# Mutating an antibody Fv against ribosomal protein bL9

The surface covered by the binder lay on the large ribosomal subunit protein bL9 (rplI) of Lachnospira eligens. It comprised a long, highly charged helical stretch together with neighbouring strands and loops. All structures and outcomes described here were computed, and none was measured in an experiment.

Target sequence: MDVILLEDVKTLGKKGQIVKINDGYARNYVLPKKLGIEATAKNLNDLKLARKREEKEAAEELAAAKELAAKIKECTVTVSMKTGEGGRTFGTVSTKEVAEEAKKQLGLDIDKKKMKLDVPIKALGNYIIQIKLHKDVTAELTVKVVEK

Starting Fv: VH: EVQLVESGGGLVQPGRSLRLSCTASGFTFSDHYMDWVRQAPGKGLEWVAEIRNKANSYITYYAESVKGRFTISRDDSKSIVYLQMNSLRTEDTALYYCARGYSTSWYRYFDYWGKGTTVTVSS VL: DIQMTQSPSSVSASVGDRVTITCRASQSISSYLNWYQQKPGKAPKLLIYDASSLQSGVPSRFSGSGSGTDFTLTISSLQPEDFASYFCQQSYDTPYTFGGGTKVEME

A model of the two together, with the target as the first chain:
């Protein structure tokens, strides 16, 4: 029986390979354990179509993330801090505050859990926040911190 | 309980614009794809547009009949999906359903539907 | 675009009858086919997804079969509440397309 492996199987081969195995072994172990499926013309075609759809969707997701990253690179979010005597600032600007202001000012819905600050925002000035949009795409958002 | 409530339908003249809204409740809105499906009077169902979730970068898709005229968008903080319909034509006359896209790795289907909002485009 | 051809366009049947509705895709869509029921004045309801998987809360008299281009919805013993319109829909690729519908009417 020809079987398409759905997982790496040490004694048989790698995921995605077509292997010829004993019918009894296929019917009593490999197929019931969902380690593979029979390599019929229908199953091969169905897997090809599923892979093609997944590849198309992955490519579209990556392209959208790159486009969004390019747009974010040109953006600036303004956040206010309270200042006290002598112009000293109090507290820090959180990723939550930045995400809220990005939505208000730019209409961007950014997951604060995907934001990374290299340096805590404790003073007025310009900062860059990294945003992970995709496993292969990181955007940079400029945050301008001004006096309230 | 999952609820989808459409609003913003009405009677408009050809060439005008309309914005539909769909307010969602009873589920984690930000995890789902959201779709618009329309049904002309006495006719079958026609898929119009889809917007995917944040994990999929909010990518949008459109039926050829509406591409360039309609824009789907969403506000995850308010659990609302929108359909901006520009340059309306008489053939856009339909009941517009908001549908929840169930999003697992292999399956896409519309498991919950609103009651729809009626758009009539007439001179 | 993937065209979905649904037949028949209508069927007259009695309670207890077996009803078979077919749907054909213009290209292979693997098993990415859904079936919906729509009663007059109501929104569509998902019956079957992935060609043959029964949605939660749907009676077992409904079944789906097929893969590739040819698909079938079967109602094994029609009940009074099953008089409705039925639509297939491919979910393989955008634009997602529906069949033209089948109206199941009381004879």

Binder residues carry H: or L: for the heavy or light chain, and target residues have no prefix. Numbering is sequential along each chain. The starting Fv, which had no reliably modelled position on the target, was the first baseline.

1. Threonine in place of H:Ile59 in CDR-H2, with tyrosine in place of L:Ser31 in CDR-L1, ranked as poorly as the start. Neither Fv docked convincingly, so there were no contacts to interpret, and the baseline stood.

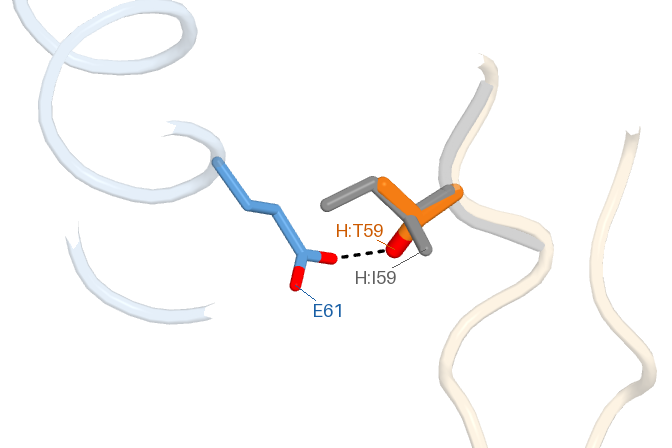
Threonine in place of H:Ile59 near Glu61, with the old binder overlaid on the new pose (old side chain gray, new orange, target residues blue). Each close-up shows one of several predicted models, with close polar atoms joined by dashes; the discussion ignores those that don't recur across predictions.

2. Threonine in place of H:Ile59, now with glutamate in place of L:Asp93 and tryptophan in place of L:Thr94 in CDR-L3, ranked equally poorly. The placement remained uncertain, and nothing was kept.

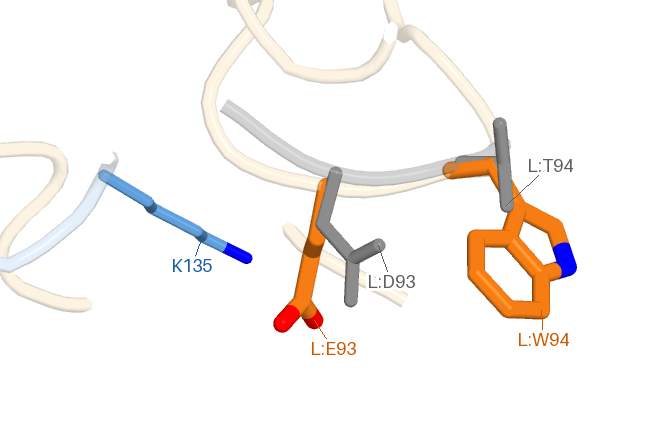
Glutamate in place of L:Asp93 and tryptophan in place of L:Thr94 near Lys135, with the old binder overlaid on the new pose.

3. This mutant combined tyrosine in place of H:Ser57, threonine in place of H:Ile59, serine in place of H:Tyr102, tyrosine in place of L:Ser31 and alanine in place of L:Asp50. It ranked far better and became the baseline. The Fv now had a defined position, with H:Tyr57 in CDR-H2 lying against Glu61, Ala64, Ala65 and Leu133 and hydrogen bonding to the Leu133 backbone. H:Thr59 grazed Ala64, while H:Ser102 (CDR-H3), L:Tyr31 and L:Ala50 (CDR-L2) made no persistent contact. An aromatic ring bridging helix and strand, beyond a serine's reach, was a plausible anchor, although its effect was not isolated.

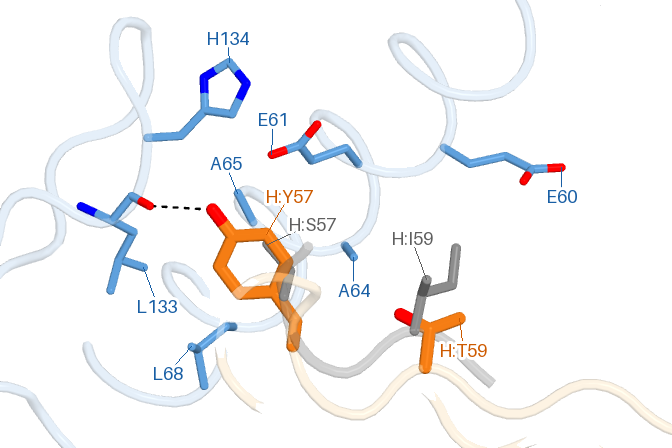
Tyrosine in place of H:Ser57 and threonine in place of H:Ile59, with Glu61, Ala64, Ala65 and Leu133.

4. With arginine in place of H:Trp106 and aspartate in place of H:Arg108, both in CDR-H3, the mutant underperformed badly in silico and was dropped. The H:Trp106 backbone had hydrogen bonded to Arg53, and H:Arg108 had paired with Glu57 despite lying near the positive Arg53. The mutant had no dependable placement, so its contacts could not show which mutation was responsible.

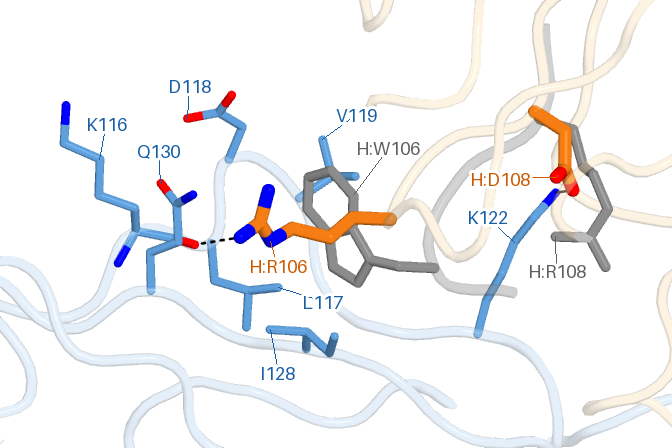
Arginine in place of H:Trp106 and aspartate in place of H:Arg108 near Lys116, Asp118 and Ile128, with the old binder overlaid on the new pose.

5. A mutant with aspartate in place of both H:Ala55 (CDR-H2) and L:Ser91 (CDR-L3) was predicted to bind far more weakly and was discarded. H:Asp55 lost the alanine's marginal contact with Glu61, while L:Asp91 kept the backbone hydrogen bond to Arg53. H:Lys54 switched its salt bridge from Asp109 to Asp111, H:Asn56 gained a hydrogen bond to Glu61, and H:Tyr57 left Ala64. Added negative charge may have disturbed CDR-H2 on this acidic surface, but these modest changes hardly explained so large a loss.

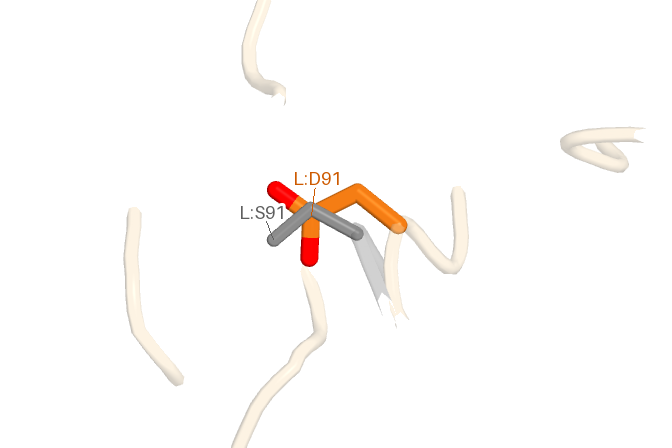
Aspartate in place of L:Ser91, with no target residue near enough to be drawn.

6. Lysine in place of H:Asn56 and tryptophan in place of H:Tyr57, neighbours in CDR-H2, ranked far worse, leaving the baseline unchanged. The lysine formed a salt bridge with Glu61, which the asparagine had only brushed, but the Fv shifted. The tryptophan lay against Leu133, His134 and Lys135, without the tyrosine's helix contacts or hydrogen bond. H:Lys54 traded Asp109 for Asp111, and L:Ser30 lost its bond to the Asp46 backbone. The displacement probably cost more than the new contacts supplied.

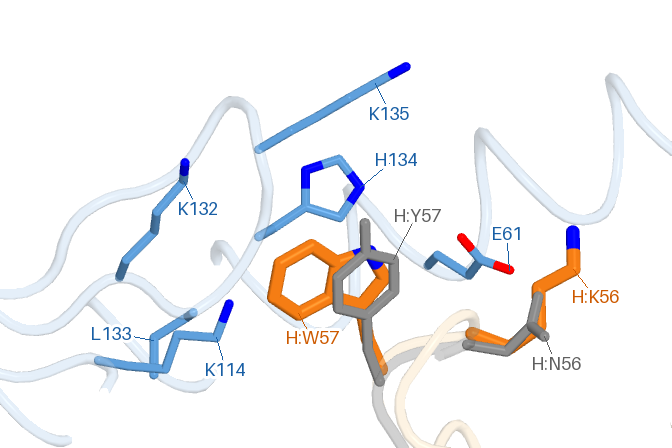
Lysine in place of H:Asn56 and tryptophan in place of H:Tyr57 near Glu61, Leu133, His134 and Lys135, with the old binder overlaid on the new pose.

7. The next mutant carried lysine in place of H:Asn56, arginine in place of H:Trp106, tryptophan in place of L:Tyr31, aspartate in place of L:Ser91 and lysine in place of L:Thr94. It outperformed the baseline in silico and replaced it. H:Lys56 paired with Glu61. At previously unengaged positions, L:Lys94 bridged to Glu57 and Glu60, and L:Trp31 covered Asp46, Leu47 and Ala50. H:Arg106 and L:Asp91 preserved the backbone bonds to Arg53, while H:Arg108 lost both its Glu57 salt bridge and its unfavourable approach to Arg53. Charge complementarity and broader packing could each have helped, but no single mutation could be credited.

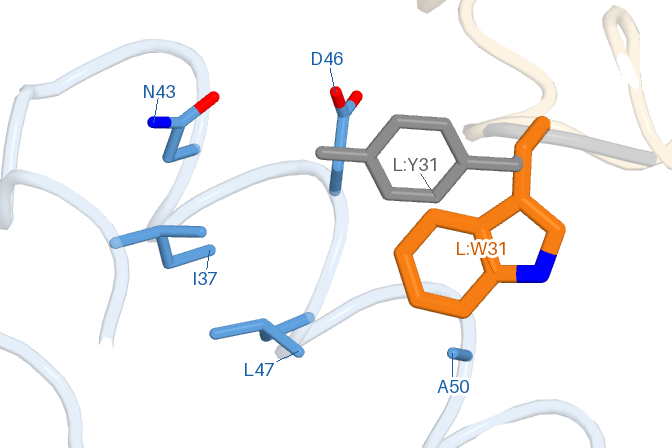
Tryptophan in place of L:Tyr31, with Ile37, Asp46, Leu47 and Ala50.

8. Tryptophan in place of H:Tyr57, on its own, ranked about level with the baseline and was not adopted. The indole gave up Glu61, Ala64 and Ala65 for Ile110 and Ile131, retaining Leu68, Leu133 and the hydrogen bond to the Leu133 backbone. Trading helix contacts for aliphatic ones appeared to be an even exchange.

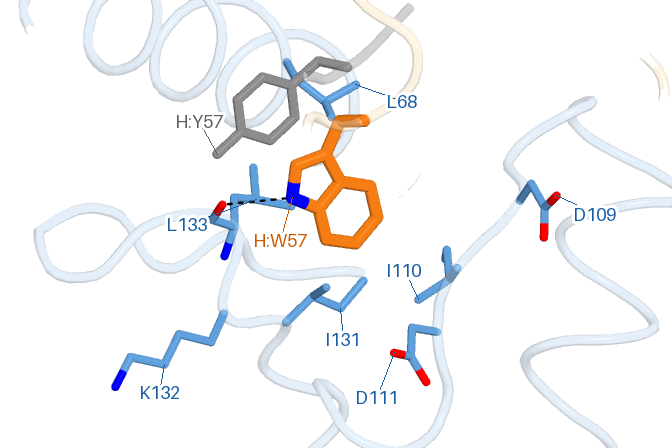
Tryptophan in place of H:Tyr57, with Leu68, Ile110, Ile131 and Leu133.

9. With asparagine in place of H:Lys56, tyrosine in place of H:Ser105 (CDR-H3) and threonine in place of L:Lys94, the Fv was predicted to bind more weakly and was set aside. The lysines' salt bridges to Glu57, Glu60 and Glu61 disappeared, and H:Arg108 again approached Arg53. H:Tyr105 added packing against Glu54, and H:Arg52 and H:Arg106 found new salt bridges, but these apparently did not offset the lost positive charge.

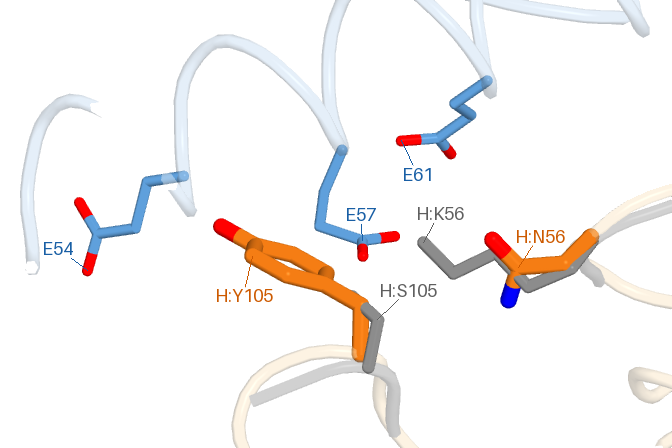
Tyrosine in place of H:Ser105 and asparagine in place of H:Lys56, with Glu54, Glu57 and Glu61.

10. Tryptophan in place of H:Tyr57 plus glutamate in place of L:Asp93 left the ranking essentially unchanged, and the baseline stayed. The indole again left Glu61, Ala64 and Ala65 for Ile110 and Ile131, this time also reaching Lys114. L:Glu93 kept the aspartate's salt bridge to the target's Lys56, suggesting that either acid would serve.

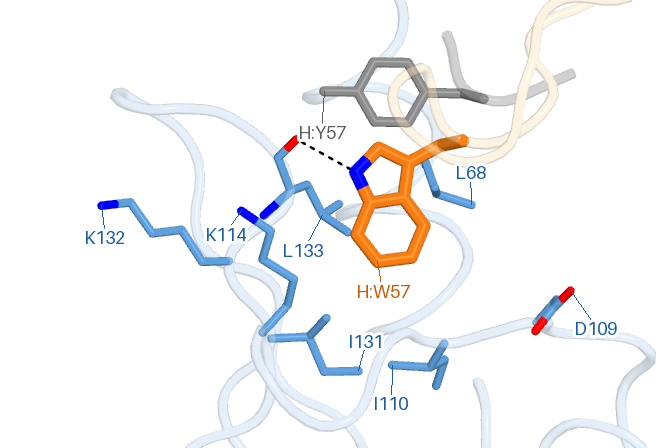
Tryptophan in place of H:Tyr57, with Leu68, Ile110, Lys114, Ile131 and Leu133.

11. Lysine in place of H:Arg106, with glutamate in place of both L:Ser53 (CDR-L2) and L:Asp93, roughly matched the baseline in silico and was not retained. H:Lys106 still bonded to Arg53 through its backbone, a contact that needs no particular side chain. L:Glu53 formed a salt bridge with Lys34 where the serine had lacked a partner, but L:Glu93 now only skimmed the target's Lys56. These changes may have cancelled, or each may have mattered little.

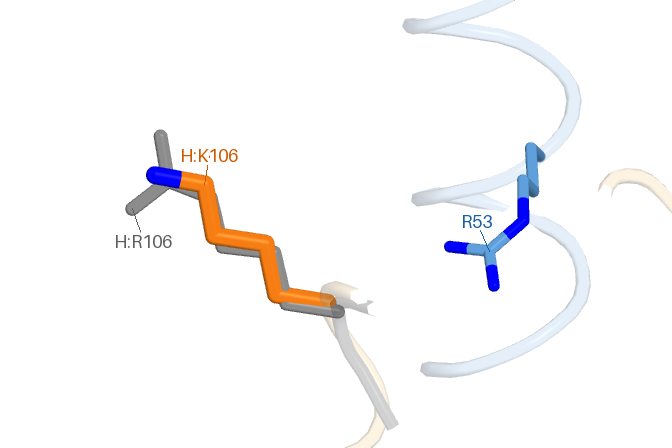
Lysine in place of H:Arg106, with Arg53.

12. Aspartate in place of H:Ala55 and threonine in place of L:Lys94 ranked about the same, and neither was carried forward. H:Asp55 grazed Glu61 as the alanine had, while the threonine forfeited the salt bridges to Glu57 and Glu60. Those bridges therefore seemed dispensable, which pointed indirectly to the removal of H:Lys56 as a cost in mutant 9.

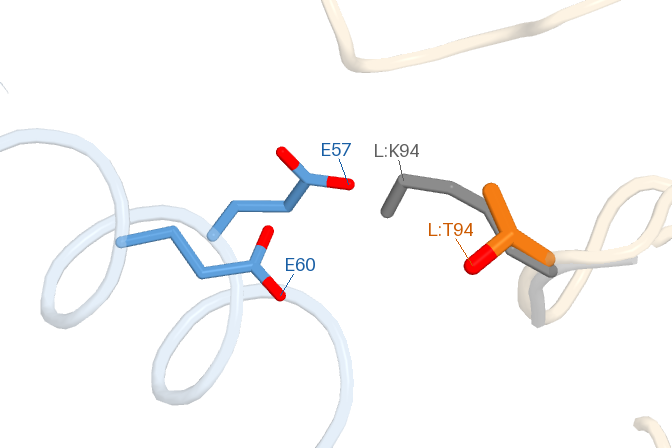
Threonine in place of L:Lys94, with Glu57 and Glu60.

13. A mutant with tryptophan in place of H:Tyr57, tyrosine in place of L:Ala50 and glutamate in place of L:Ser53 was predicted to bind slightly more tightly and became the baseline. The indole settled among Leu68, Ile110, Ile131 and Leu133, keeping the tyrosine's hydrogen bond, and L:Glu53 paired with Lys34. L:Tyr50, like the alanine, made no lasting contact, while L:Trp31 exchanged Ala50 of the target for Ile37. Since H:Trp57 alone had been neutral, the small gain could not be assigned to it or clearly to either companion.

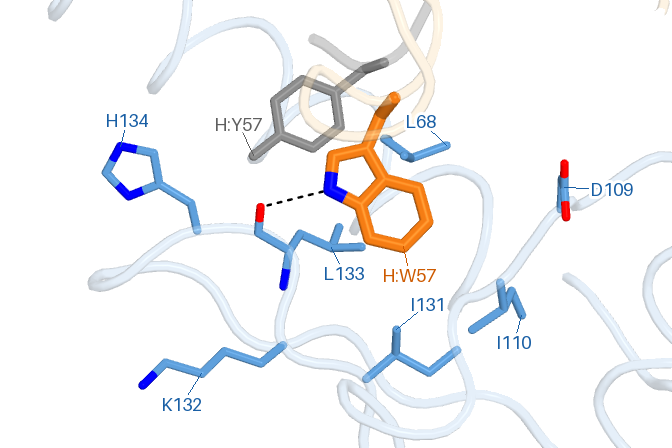
Tryptophan in place of H:Tyr57, with Leu68, Ile110, Ile131, Leu133 and His134.

14. Aspartate in place of H:Asn53 (CDR-H2) and serine in place of L:Glu53 performed much like the baseline in silico, which was kept. Neither H:Asn53 nor H:Asp53 engaged the target consistently. The serine gave up the Lys34 salt bridge, while H:Arg106 gained one with Glu54, so the Lys34 pairing was probably either minor or compensated.

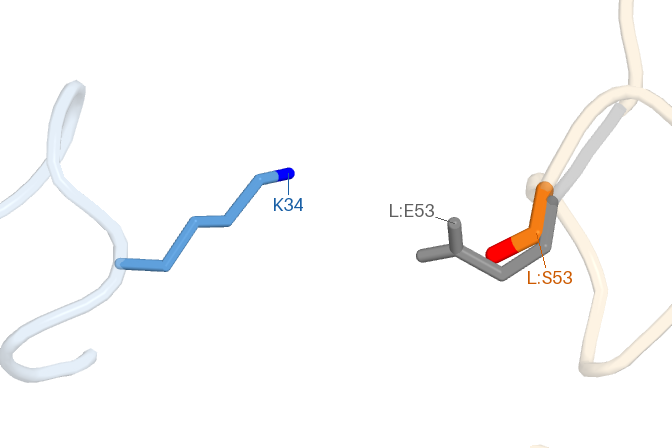
Serine in place of L:Glu53, with Lys34.

15. Tyrosine in place of H:Ser105 alone ranked on a par with the baseline and was not kept. It preserved the serine's backbone bond to Arg53 and packing against Glu57, and it also reached Glu54. H:Arg106 paired with Glu54, but the framework residue L:Ser67 lost its hydrogen bonding to Lys42. The larger side chain brought no evident net benefit.

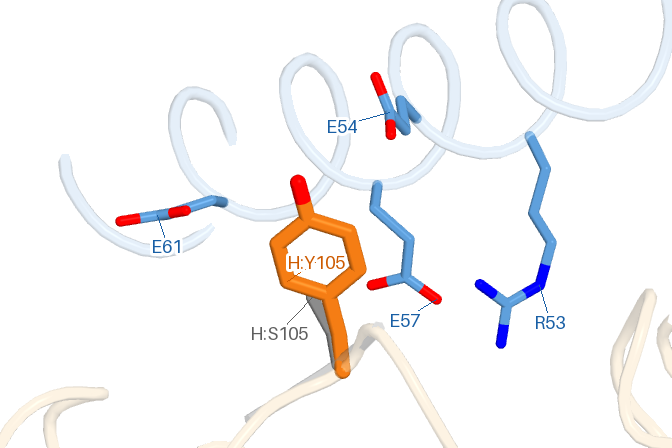
Tyrosine in place of H:Ser105, with Arg53, Glu54, Glu57 and Glu61.

The best design overall was mutant 13, which ranked far better than the start and had a confidently predicted interface. It had acquired H:Lys56, H:Trp57, H:Thr59, H:Ser102, H:Arg106, L:Trp31, L:Tyr50, L:Glu53, L:Asp91 and L:Lys94.

Final Fv: VH: EVQLVESGGGLVQPGRSLRLSCTASGFTFSDHYMDWVRQAPGKGLEWVAEIRNKAKWYTTYYAESVKGRFTISRDDSKSIVYLQMNSLRTEDTALYYCARGSSTSRYRYFDYWGKGTTVTVSS VL: DIQMTQSPSSVSASVGDRVTITCRASQSISWYLNWYQQKPGKAPKLLIYYASELQSGVPSRFSGSGSGTDFTLTISSLQPEDFASYFCQQDYDKPYTFGGGTKVEME

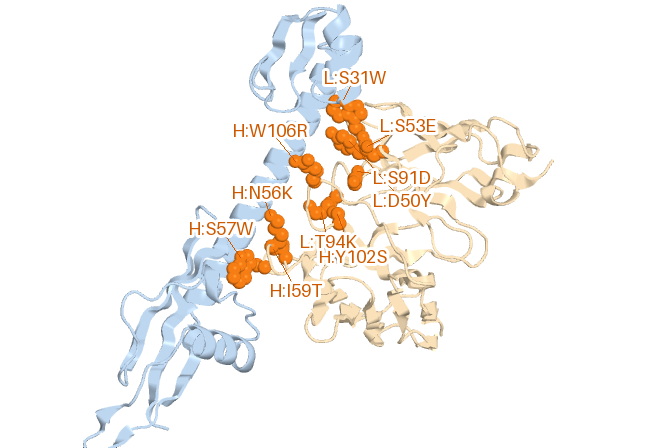
The whole final complex, with the target pale blue, the binder pale orange and side chains that differ from the start as orange spheres.

Taken together, the predictions favoured aromatic side chains towards both ends of the site. Tyrosine or tryptophan at H:57 lay against Leu68 and Leu133 and bonded to the Leu133 backbone, while tryptophan at L:31 covered Ile37, Asp46 and Leu47. They also favoured a basic CDR-H2 facing the target's acids, with H:Arg52 at Glu57, H:Lys54 at Asp109 and H:Lys56 at Glu61. Every gain came from combined mutations, so these individual roles remained inferences.

In the middle of the site, Arg53 was held by the backbones of H:105, H:106, L:91 and L:92, with L:Tyr32 and L:Tyr92 stacked around it. Loop position there seemed to matter more than the side chain at H:105 or H:106. The salt bridges from L:53 and L:94 appeared optional. The predictions disfavoured stripping the lysines that faced the helix glutamates together, and combinations that dislodged the H:57 ring or unsettled the whole Fv, including the one that reversed the charge at H:108. Several mutations from poorly ranked mutants reappeared in the best design, so each was best judged in the context of the residues around it.